Nanobody variants against an autophagy-related protein

The target, an autophagy-related protein: MAKSSFKMEHTLERRQAEASHIREKYPDRIPVIVERAEKSGVPEIDKKKYLVPADLTVGQFVYVVRKRIKLGPEKAIFIFVKNILPPTASMMSVIYEEYKDEDGFLYMTYSGENTFGF

The starting nanobody (numbered sequentially, like the target): QVQLAETGGGLVQPGGARTLSCAASESVLSLFDVGWYRQAPGKPRELVAEITSSGRTKYGDSLKGRFTISRDNAANTVNLQMNNLAPEDTALYYCNAFRLVGMVYSSYWGQGTQVTVSS

Predicted structure:
């Protein structure tokens, strides 16, 4: 069980209402929650709530997250969806439709280690 | 962290008027799109009114000019003037403050204030 702090802070009803509101207001965007994996060895992200363009690639979004956490250029970052590394060339809309949560958000977890790929 | 508080709810007679106020814990509400929403038991949530950070307004279809949303940046509030209230306006009224900067969004909801219209 991966416990999201966003899921712990908000009821399912409140999360569903927020995702629904966002999708009505910005139908061309994907609502994403970005959180740090436990024991990841990288900085905590300062903002976890994102609305990304549907045609943004996973690789482009990884770059955005990298800049937010101000990670040094020599350090690796990996972003997972349900413990899987999504292909970097995939569009975020494709990942959203496949992996979205019951609350309507896409949950992504970042780490400095590819421990799920071992 | 922004906290929203709604005030102005209560019991009102049909035909009456009420002003609801949405106040923020921090003096940044002018940067947000602010919307008033309502939900009656067993009914879906519906938009009542929204005012953007630039001052543009939008109203729910069922309200037909009875409600007016306005922003008071000096007071850090967004107000909803409701006129000619009817029993079907009975609901929990609550506000949302929303901001999108680049790809990062912020969304805050108040706890709501009950408006009850009864004969």
């Amino acid at each position: 069980m991966a416990k999201s702090s966003f899921k712990m802070e908000h009821t399912l009803e409140r999360r569903q209402a927020e995702a629904s509101h966002i999708r009505e207001k910005y139908p061309d965007r994907i609502p994403v929650i970005v959180e740090r994996a436990e024991k990841s060895g990288v900085p905590e992200i300062d903002k976890k709530k994102y609305l990304v363009p549907a045609d943004l690639t996973v690789g482009q979004f990884v770059y955005v997250v990298r800049k937010r956490i101000k990670l040094g250029p020599e350090k690796a970052i990996f972003i997972f969806v349900k413990n899987i590394l999504p292909p970097t060339a995939s569009m975020m809309s494709v990942i959203y439709e496949e992996y979205k949560d019951e609350d309507g958000f896409l949950y992504m977890t970042y780490s400095g280690e590819n421990t799920f790929g071992f | 962290q922004v906290q929203l508080a709604e005030t102005g709810g209560g019991l009102v007679q049909p035909g009456g008027a009420r002003t609801l106020s949405c106040a923020a814990s921090e003096s940044v509400l002018s940067l947000f799109d602010v919307g008033w929403y309502r939900q009656a038991p067993g009914k879906p949530r519906e938009l009542v009114a929204e005012i953007t950070s630039s001052g543009r307004t939008k109203y729910g279809d069922s309200l037909k000019g009875r409600f007016t949303i306005s922003r008071d940046n000096a007071a850090n509030t967004v107000n909803l003037q409701m006129n000619n209230l009817a029993p079907e306006d009975t609901a929990l009224y609550y506000c949302n403050a929303f901001r999108l900067v680049g790809m990062v969004y912020s969304s805050y909801w108040g706890q709501g204030t009950q408006v009850t219209v009864s004969s």

Every structure and binding effect described here was predicted by computation rather than measured.

The first variant of the binder was p.Tyr105Lys/p.Ser107Val, and its predicted affinity was severely compromised. In the starting CDR3, Tyr105 had hydrogen-bonded to target Glu18 and nestled against Ile22, Lys49, Tyr50 and Leu51, while the backbone of binder Ser107 bonded to target Lys49. The variant could not be placed reliably, so its contacts were unknown.

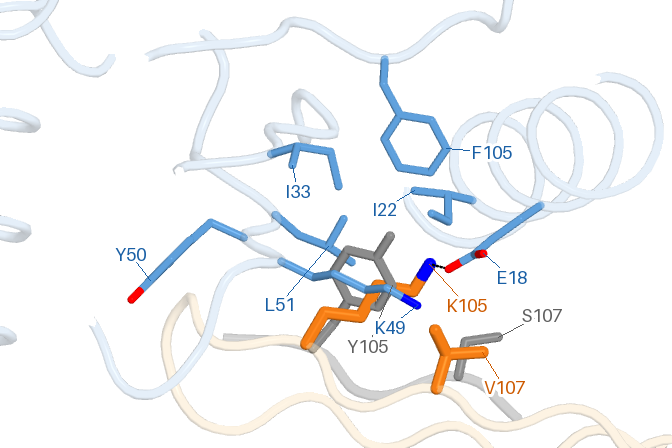
p.Tyr105Lys/p.Ser107Val, with old side chains gray, new ones orange and target residues, including Glu18, Ile22 and Lys49, blue. Here and below, any dashes link polar atoms that lie close in one sampled model; the text counts only contacts that most of the models share.

Following p.Asn96Phe/p.Tyr105Pro, the modelled complex was far less stable than the incumbent, still the starting design. Phe96 in CDR3 reached target Glu18 and His21, but Pro105 lost target Glu18 and Ile22. The backbone bond to target Lys49 also vanished, consistent with proline lacking an amide hydrogen.

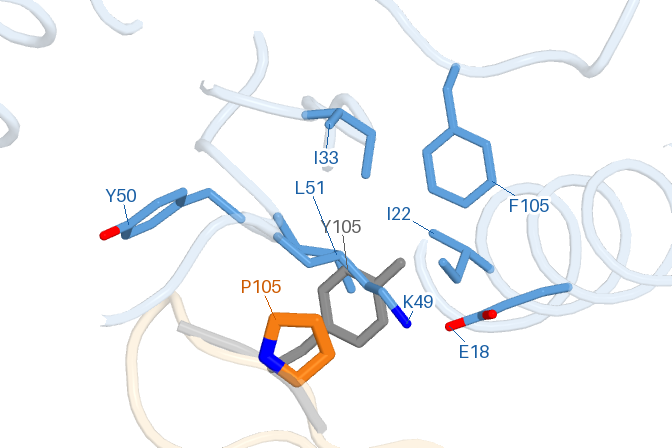
p.Tyr105Pro beside target Glu18, Ile22, Lys49 and Leu51.

When the binder carried p.Phe98Tyr/p.Leu100Ile, both in CDR3, its predicted affinity fell. Tyr98 hydrogen-bonded to target Lys25 and met His21, but left Tyr26. Ile100 kept leucine's partners, target Tyr26 and Leu51, while the binder's Gly102 lost its backbone bond to target Arg29, suggesting a shifted loop.

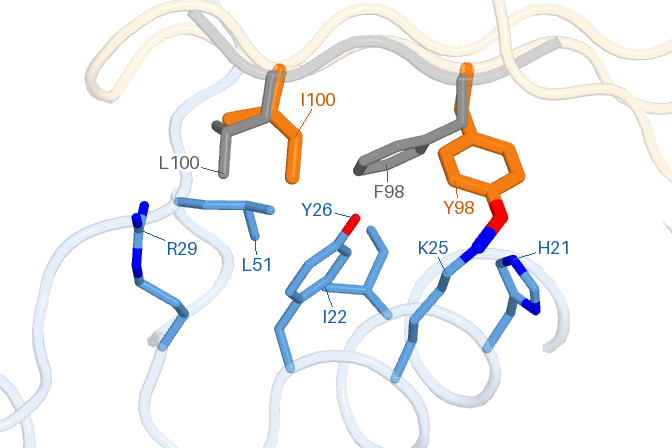
p.Phe98Tyr/p.Leu100Ile with target Lys25, Tyr26, Arg29 and Leu51.

Introduced into the incumbent, p.Phe98Tyr/p.Tyr105Gly produced a large loss in computed binding. Gly105 retained only the backbone bond to target Lys49. Tyr98 spread onto target Ile22 and Leu51, but apparently could not stand in for the missing ring.

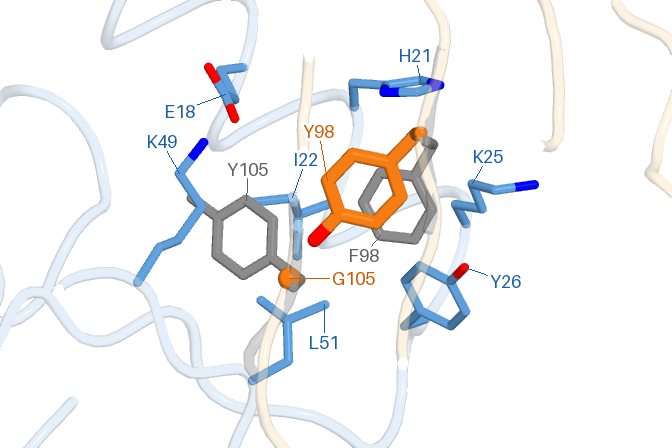
p.Phe98Tyr/p.Tyr105Gly near target Ile22, Lys25, Lys49 and Leu51.

Predicted affinity for p.Val104Glu/p.Tyr105Trp was compromised. Glu104 in CDR3 kept valine's contacts with target Lys47 and Tyr50 and added a salt bridge to Arg68. Trp105 reached target Phe105 and bonded to the Tyr50 backbone instead of Glu18. Losing that bond, or partly burying a charge, may have outweighed the additions.

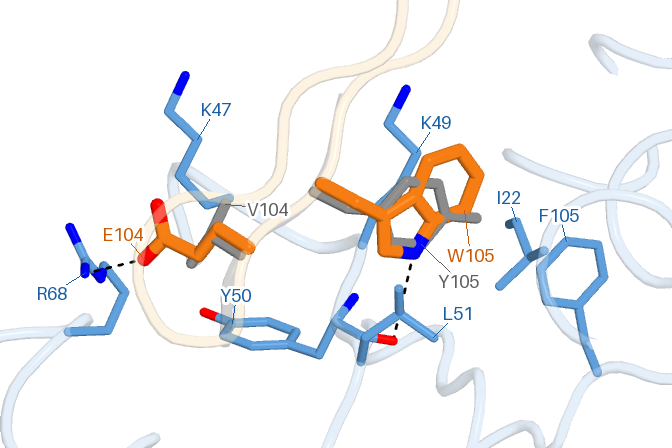
p.Val104Glu/p.Tyr105Trp among target Lys47, Tyr50, Arg68 and Phe105.

After p.Phe98Ile/p.Tyr105His, the complex was predicted to be less stable. Ile98 still lay against target Lys25 and Tyr26. His105 preserved most of tyrosine's contacts but lost target Glu18, probably because the smaller ring fell short of the carboxylate.

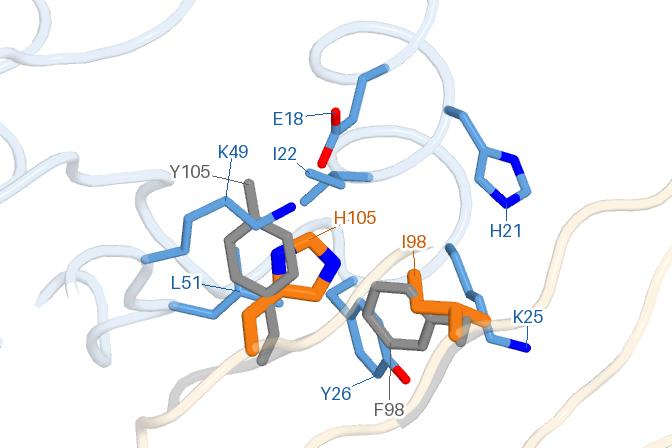
p.Phe98Ile/p.Tyr105His with target Glu18, Ile22, Lys25 and Tyr26.

With p.Glu50Tyr/p.Ser107Lys in the binder, expected affinity dropped. Glu50 in CDR2 had formed a salt bridge with target Lys25, whereas the neutral tyrosine found no lasting partner. Lys107 exchanged the backbone bond to target Lys49 for a hydrogen bond to His21.

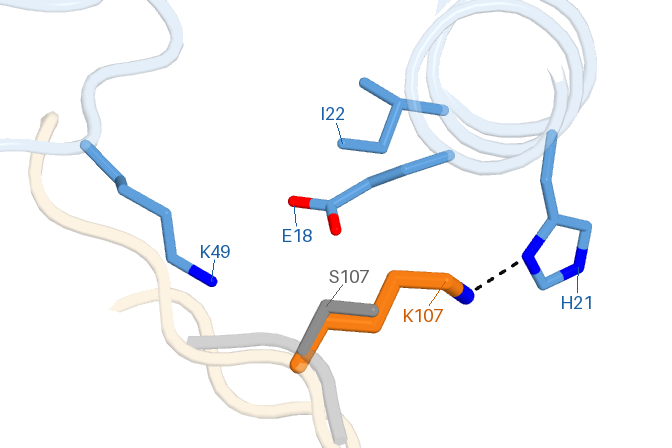
p.Ser107Lys beside target Glu18, His21 and Lys49.

Placed in the incumbent, p.Asn96Tyr/p.Val104Tyr made essentially no difference to predicted binding and was not kept. Tyr96 rested on target Glu18 and His21, and Tyr104 had the same partners as valine. Binder Phe98 lost target Lys25, so gains and losses may have cancelled.

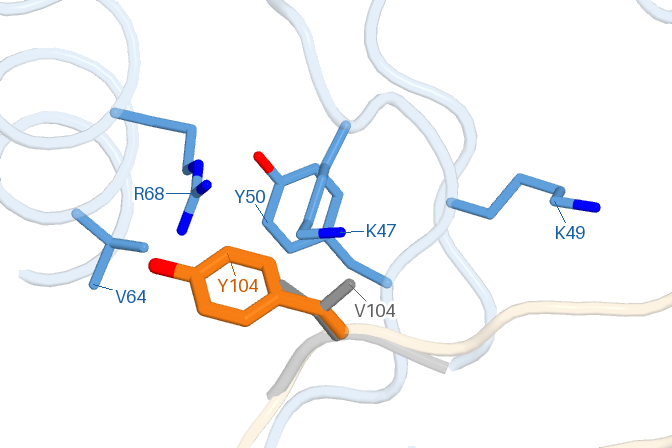
p.Val104Tyr near target Lys47, Tyr50 and Arg68.

For p.Val104Glu/p.Ser107Arg, computed affinity was reduced. Glu104 again paired with target Arg68, while Arg107 bonded to target His21 and gave up the backbone bond to Lys49. As before, the extra salt bridge was not enough to improve the variant.

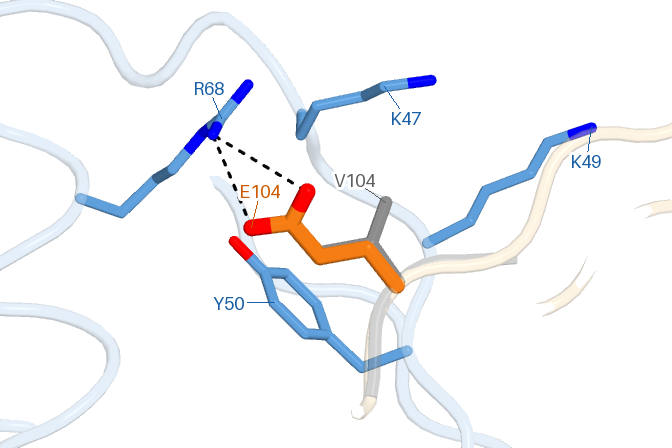
p.Val104Glu with target Lys47, Tyr50 and Arg68.

Following p.Phe32Leu/p.Ser107Met, the modelled complex was about equally stable, and the incumbent stayed. Position 32 in CDR1 made no persistent contact either way. Met107 lost the bond to target Lys49 but lay along Glu18, His21 and Ile22, plausibly an even trade.

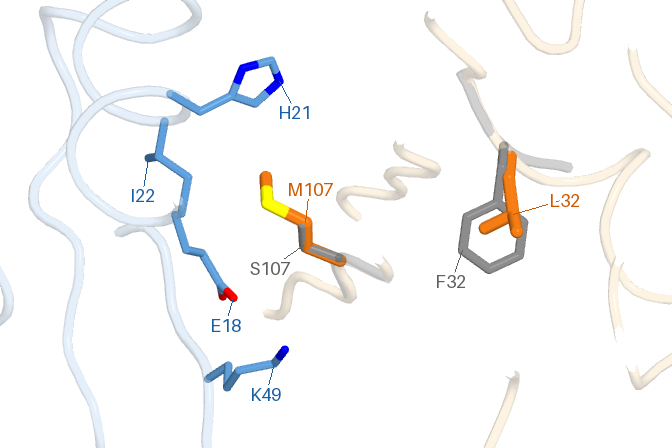
p.Phe32Leu/p.Ser107Met, shown with target Glu18, His21 and Ile22.

When the binder carried p.Glu50Asp/p.Phe98Val, predicted affinity rose, and this became the incumbent. The shorter Asp50 preserved the salt bridge to target Lys25, and Val98 added target Ile22 while keeping Lys25 and Tyr26. Binder Asp33 in CDR1 switched from target Lys25 to a hydrogen bond with Tyr26, and binder Asn96 replaced framework Tyr37 in bonding to target His21. Smaller side chains may have let this face settle better against the target helix, though neither change was tested alone.

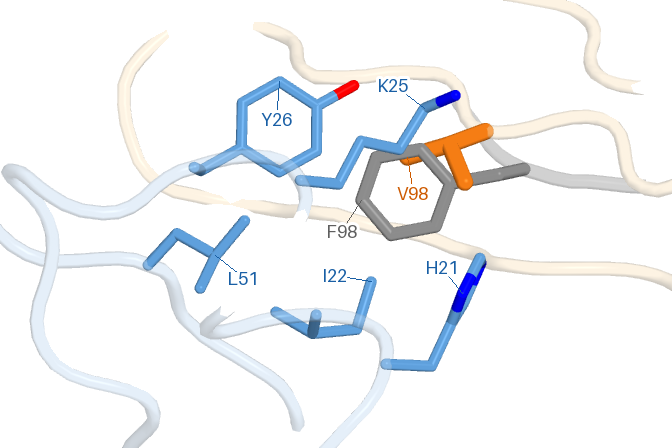
p.Phe98Val beside target Ile22, Lys25 and Tyr26.

Introduced into the new incumbent, p.Asn96Gln/p.Val104Trp produced a loss in predicted binding. Both positions kept their partners, target His21 for Gln96 and target Lys47 and Tyr50 for Trp104, so the direct contacts did not explain it. Binder Met103 in CDR3 did lose target Phe61, perhaps displaced by the added bulk.

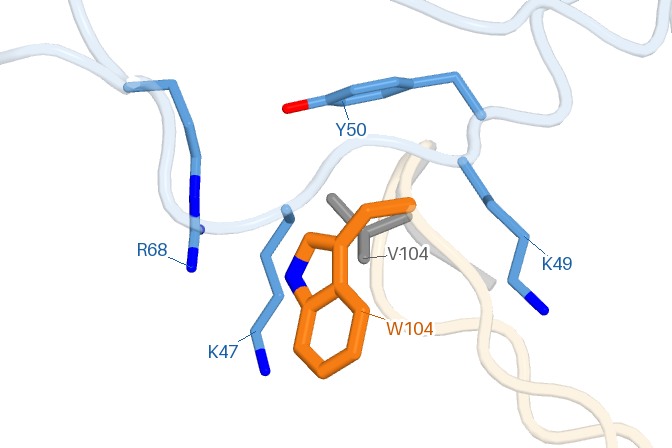
p.Val104Trp near target Lys47, Tyr50 and Arg68.

Modelled affinity for p.Tyr105Lys/p.Ser107Asp was badly compromised. Lys105 formed a salt bridge with target Glu18, and Asp107, where serine had made only glancing contact, formed one with target Lys49. Each, however, also sat near the other's partner, a like charge. Repulsion probably compounded the loss of the ring and of binder Asp50's bridge to target Lys25.

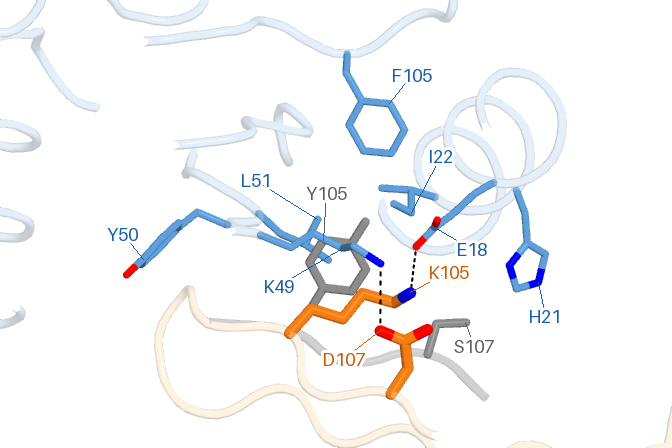
p.Tyr105Lys/p.Ser107Asp with target Glu18, Ile22 and Lys49.

After p.Gly102Tyr/p.Tyr105Arg, the complex was predicted to be far less stable. No dependable bound arrangement emerged. The incumbent's Gly102 had bonded to target Arg29 through its backbone, and either bulk there or a charge in place of binder Tyr105 could have disrupted CDR3.

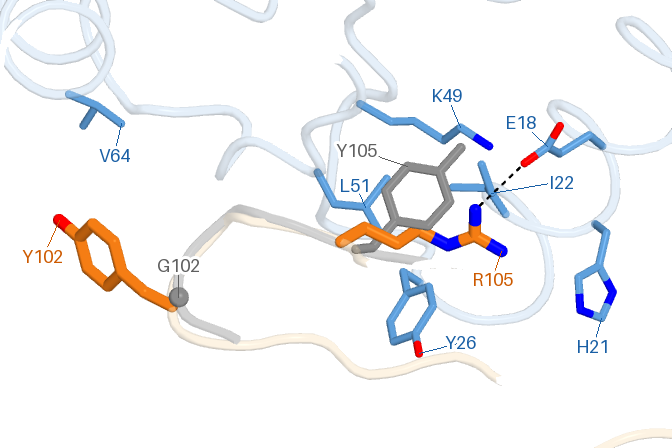
p.Gly102Tyr/p.Tyr105Arg among target Glu18, Tyr26, Lys49 and Leu51.

With the binder carrying p.Val98Leu/p.Gly102Gln, expected affinity fell. Gln102 maintained the backbone bond to target Arg29. Target Tyr26, however, lost both its contact with binder position 98 and its hydrogen bond to binder Asp33, suggesting a poorer fit there.

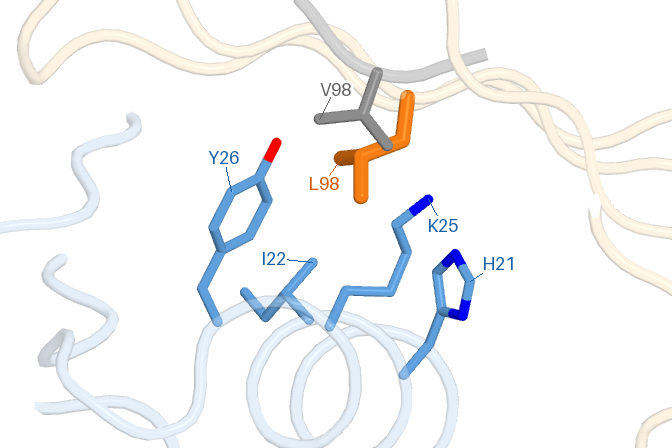
p.Val98Leu beside target Ile22, Lys25 and Tyr26.

Added to the incumbent, p.Asp50Ser/p.Ser107Gly caused a large loss in computed binding. Gly107 made a backbone bond to target Lys49, but Ser50 had no charge to hold target Lys25. Binder Val98 also came away from target Lys25 and Tyr26, so the salt bridge may have supported the neighboring packing.

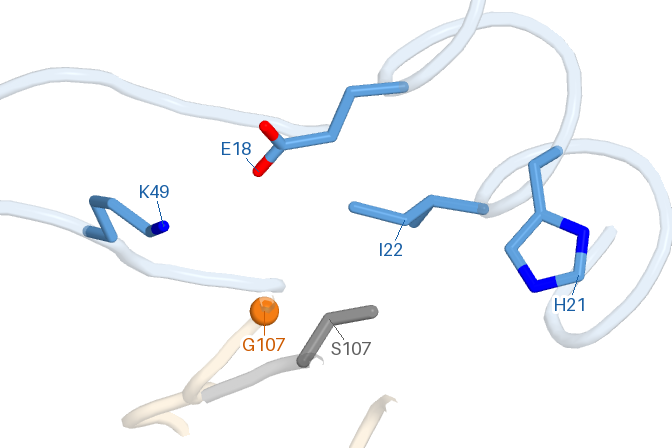
p.Ser107Gly near target Glu18, His21 and Lys49.

Predicted affinity for p.Val98Met/p.Ser107His was diminished. His107 hydrogen-bonded to target His21, but binder Asn96 stopped doing so. Met98 lost target Lys25, and binder Asp33 swung from target Tyr26 back to Lys25, possibly undoing a useful arrangement.

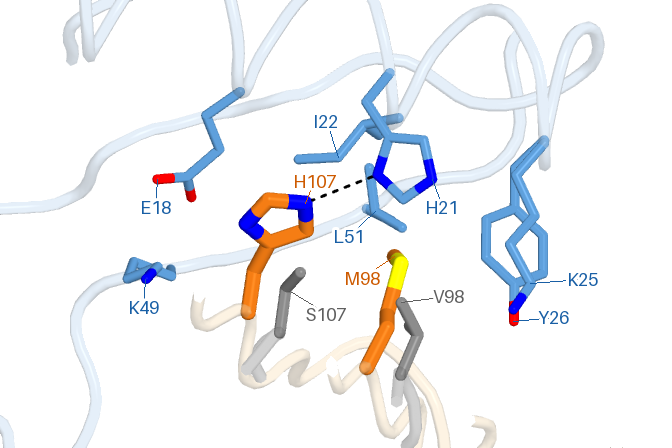
p.Val98Met/p.Ser107His with target Glu18, His21, Lys25 and Tyr26.

Following p.Gly102Gln/p.Ser107Asn, the modelled complex was more stable, and both changes were kept. Asn107 settled against target Glu18 and Ile22, which serine had only grazed. Gln102 gave up the backbone bond to target Arg29, but binder Leu100 now met that arginine and binder Val104 reached target Arg68. The gain may have come from closer packing, although neither change was isolated.

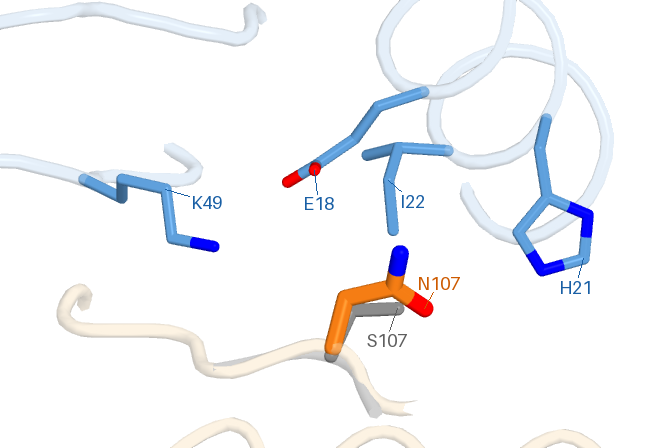
p.Ser107Asn beside target Glu18, His21 and Ile22.

The best design overall, predicted to bind far better than the start, carried p.Glu50Asp/p.Phe98Val/p.Gly102Gln/p.Ser107Asn: QVQLAETGGGLVQPGGARTLSCAASESVLSLFDVGWYRQAPGKPRELVADITSSGRTKYGDSLKGRFTISRDNAANTVNLQMNNLAPEDTALYYCNAVRLVQMVYSNYWGQGTQVTVSS

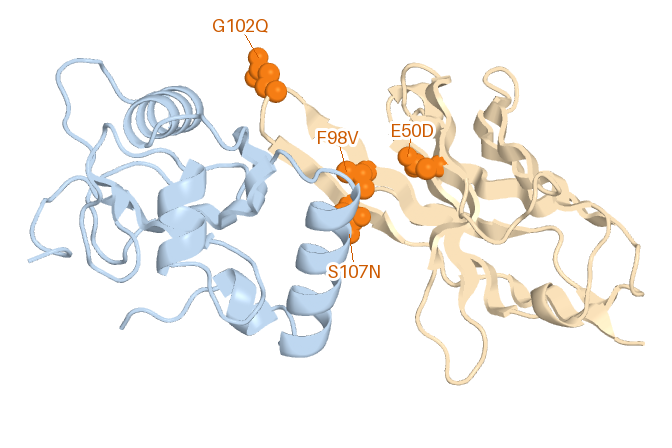
The whole final complex, with the target pale blue, the binder pale orange and side chains that differ from the start as orange spheres.

The predictions favored a CDR3 paired with the target's strand, through backbone bonds from binder Met103 and Tyr105 to target Leu51 and Lys49, respectively. Tyrosine at 105 offered both a ring for packing and a hydroxyl for target Glu18, and every variant replacing it did worse, though always alongside another change. Binder Met103, never varied, covered the hydrophobic patch of target Val52, Pro53, Leu56, Phe61 and Val64, with binder Leu100 and Val104 adding nonpolar contact nearby.

Against the target helix, the favored binder had an acid at 50 for target Lys25, a compact valine at 98 and neutral asparagines at 96 and 107, with Asp33 bonding to target Tyr26 and framework Tyr37 and Trp109 resting on target His21. Within these paired changes, the predictions argued against removing the acid at 50, lengthening the valine at 98 or putting charges at 104, 105 or 107, and showed no benefit from aromatic bulk at 104.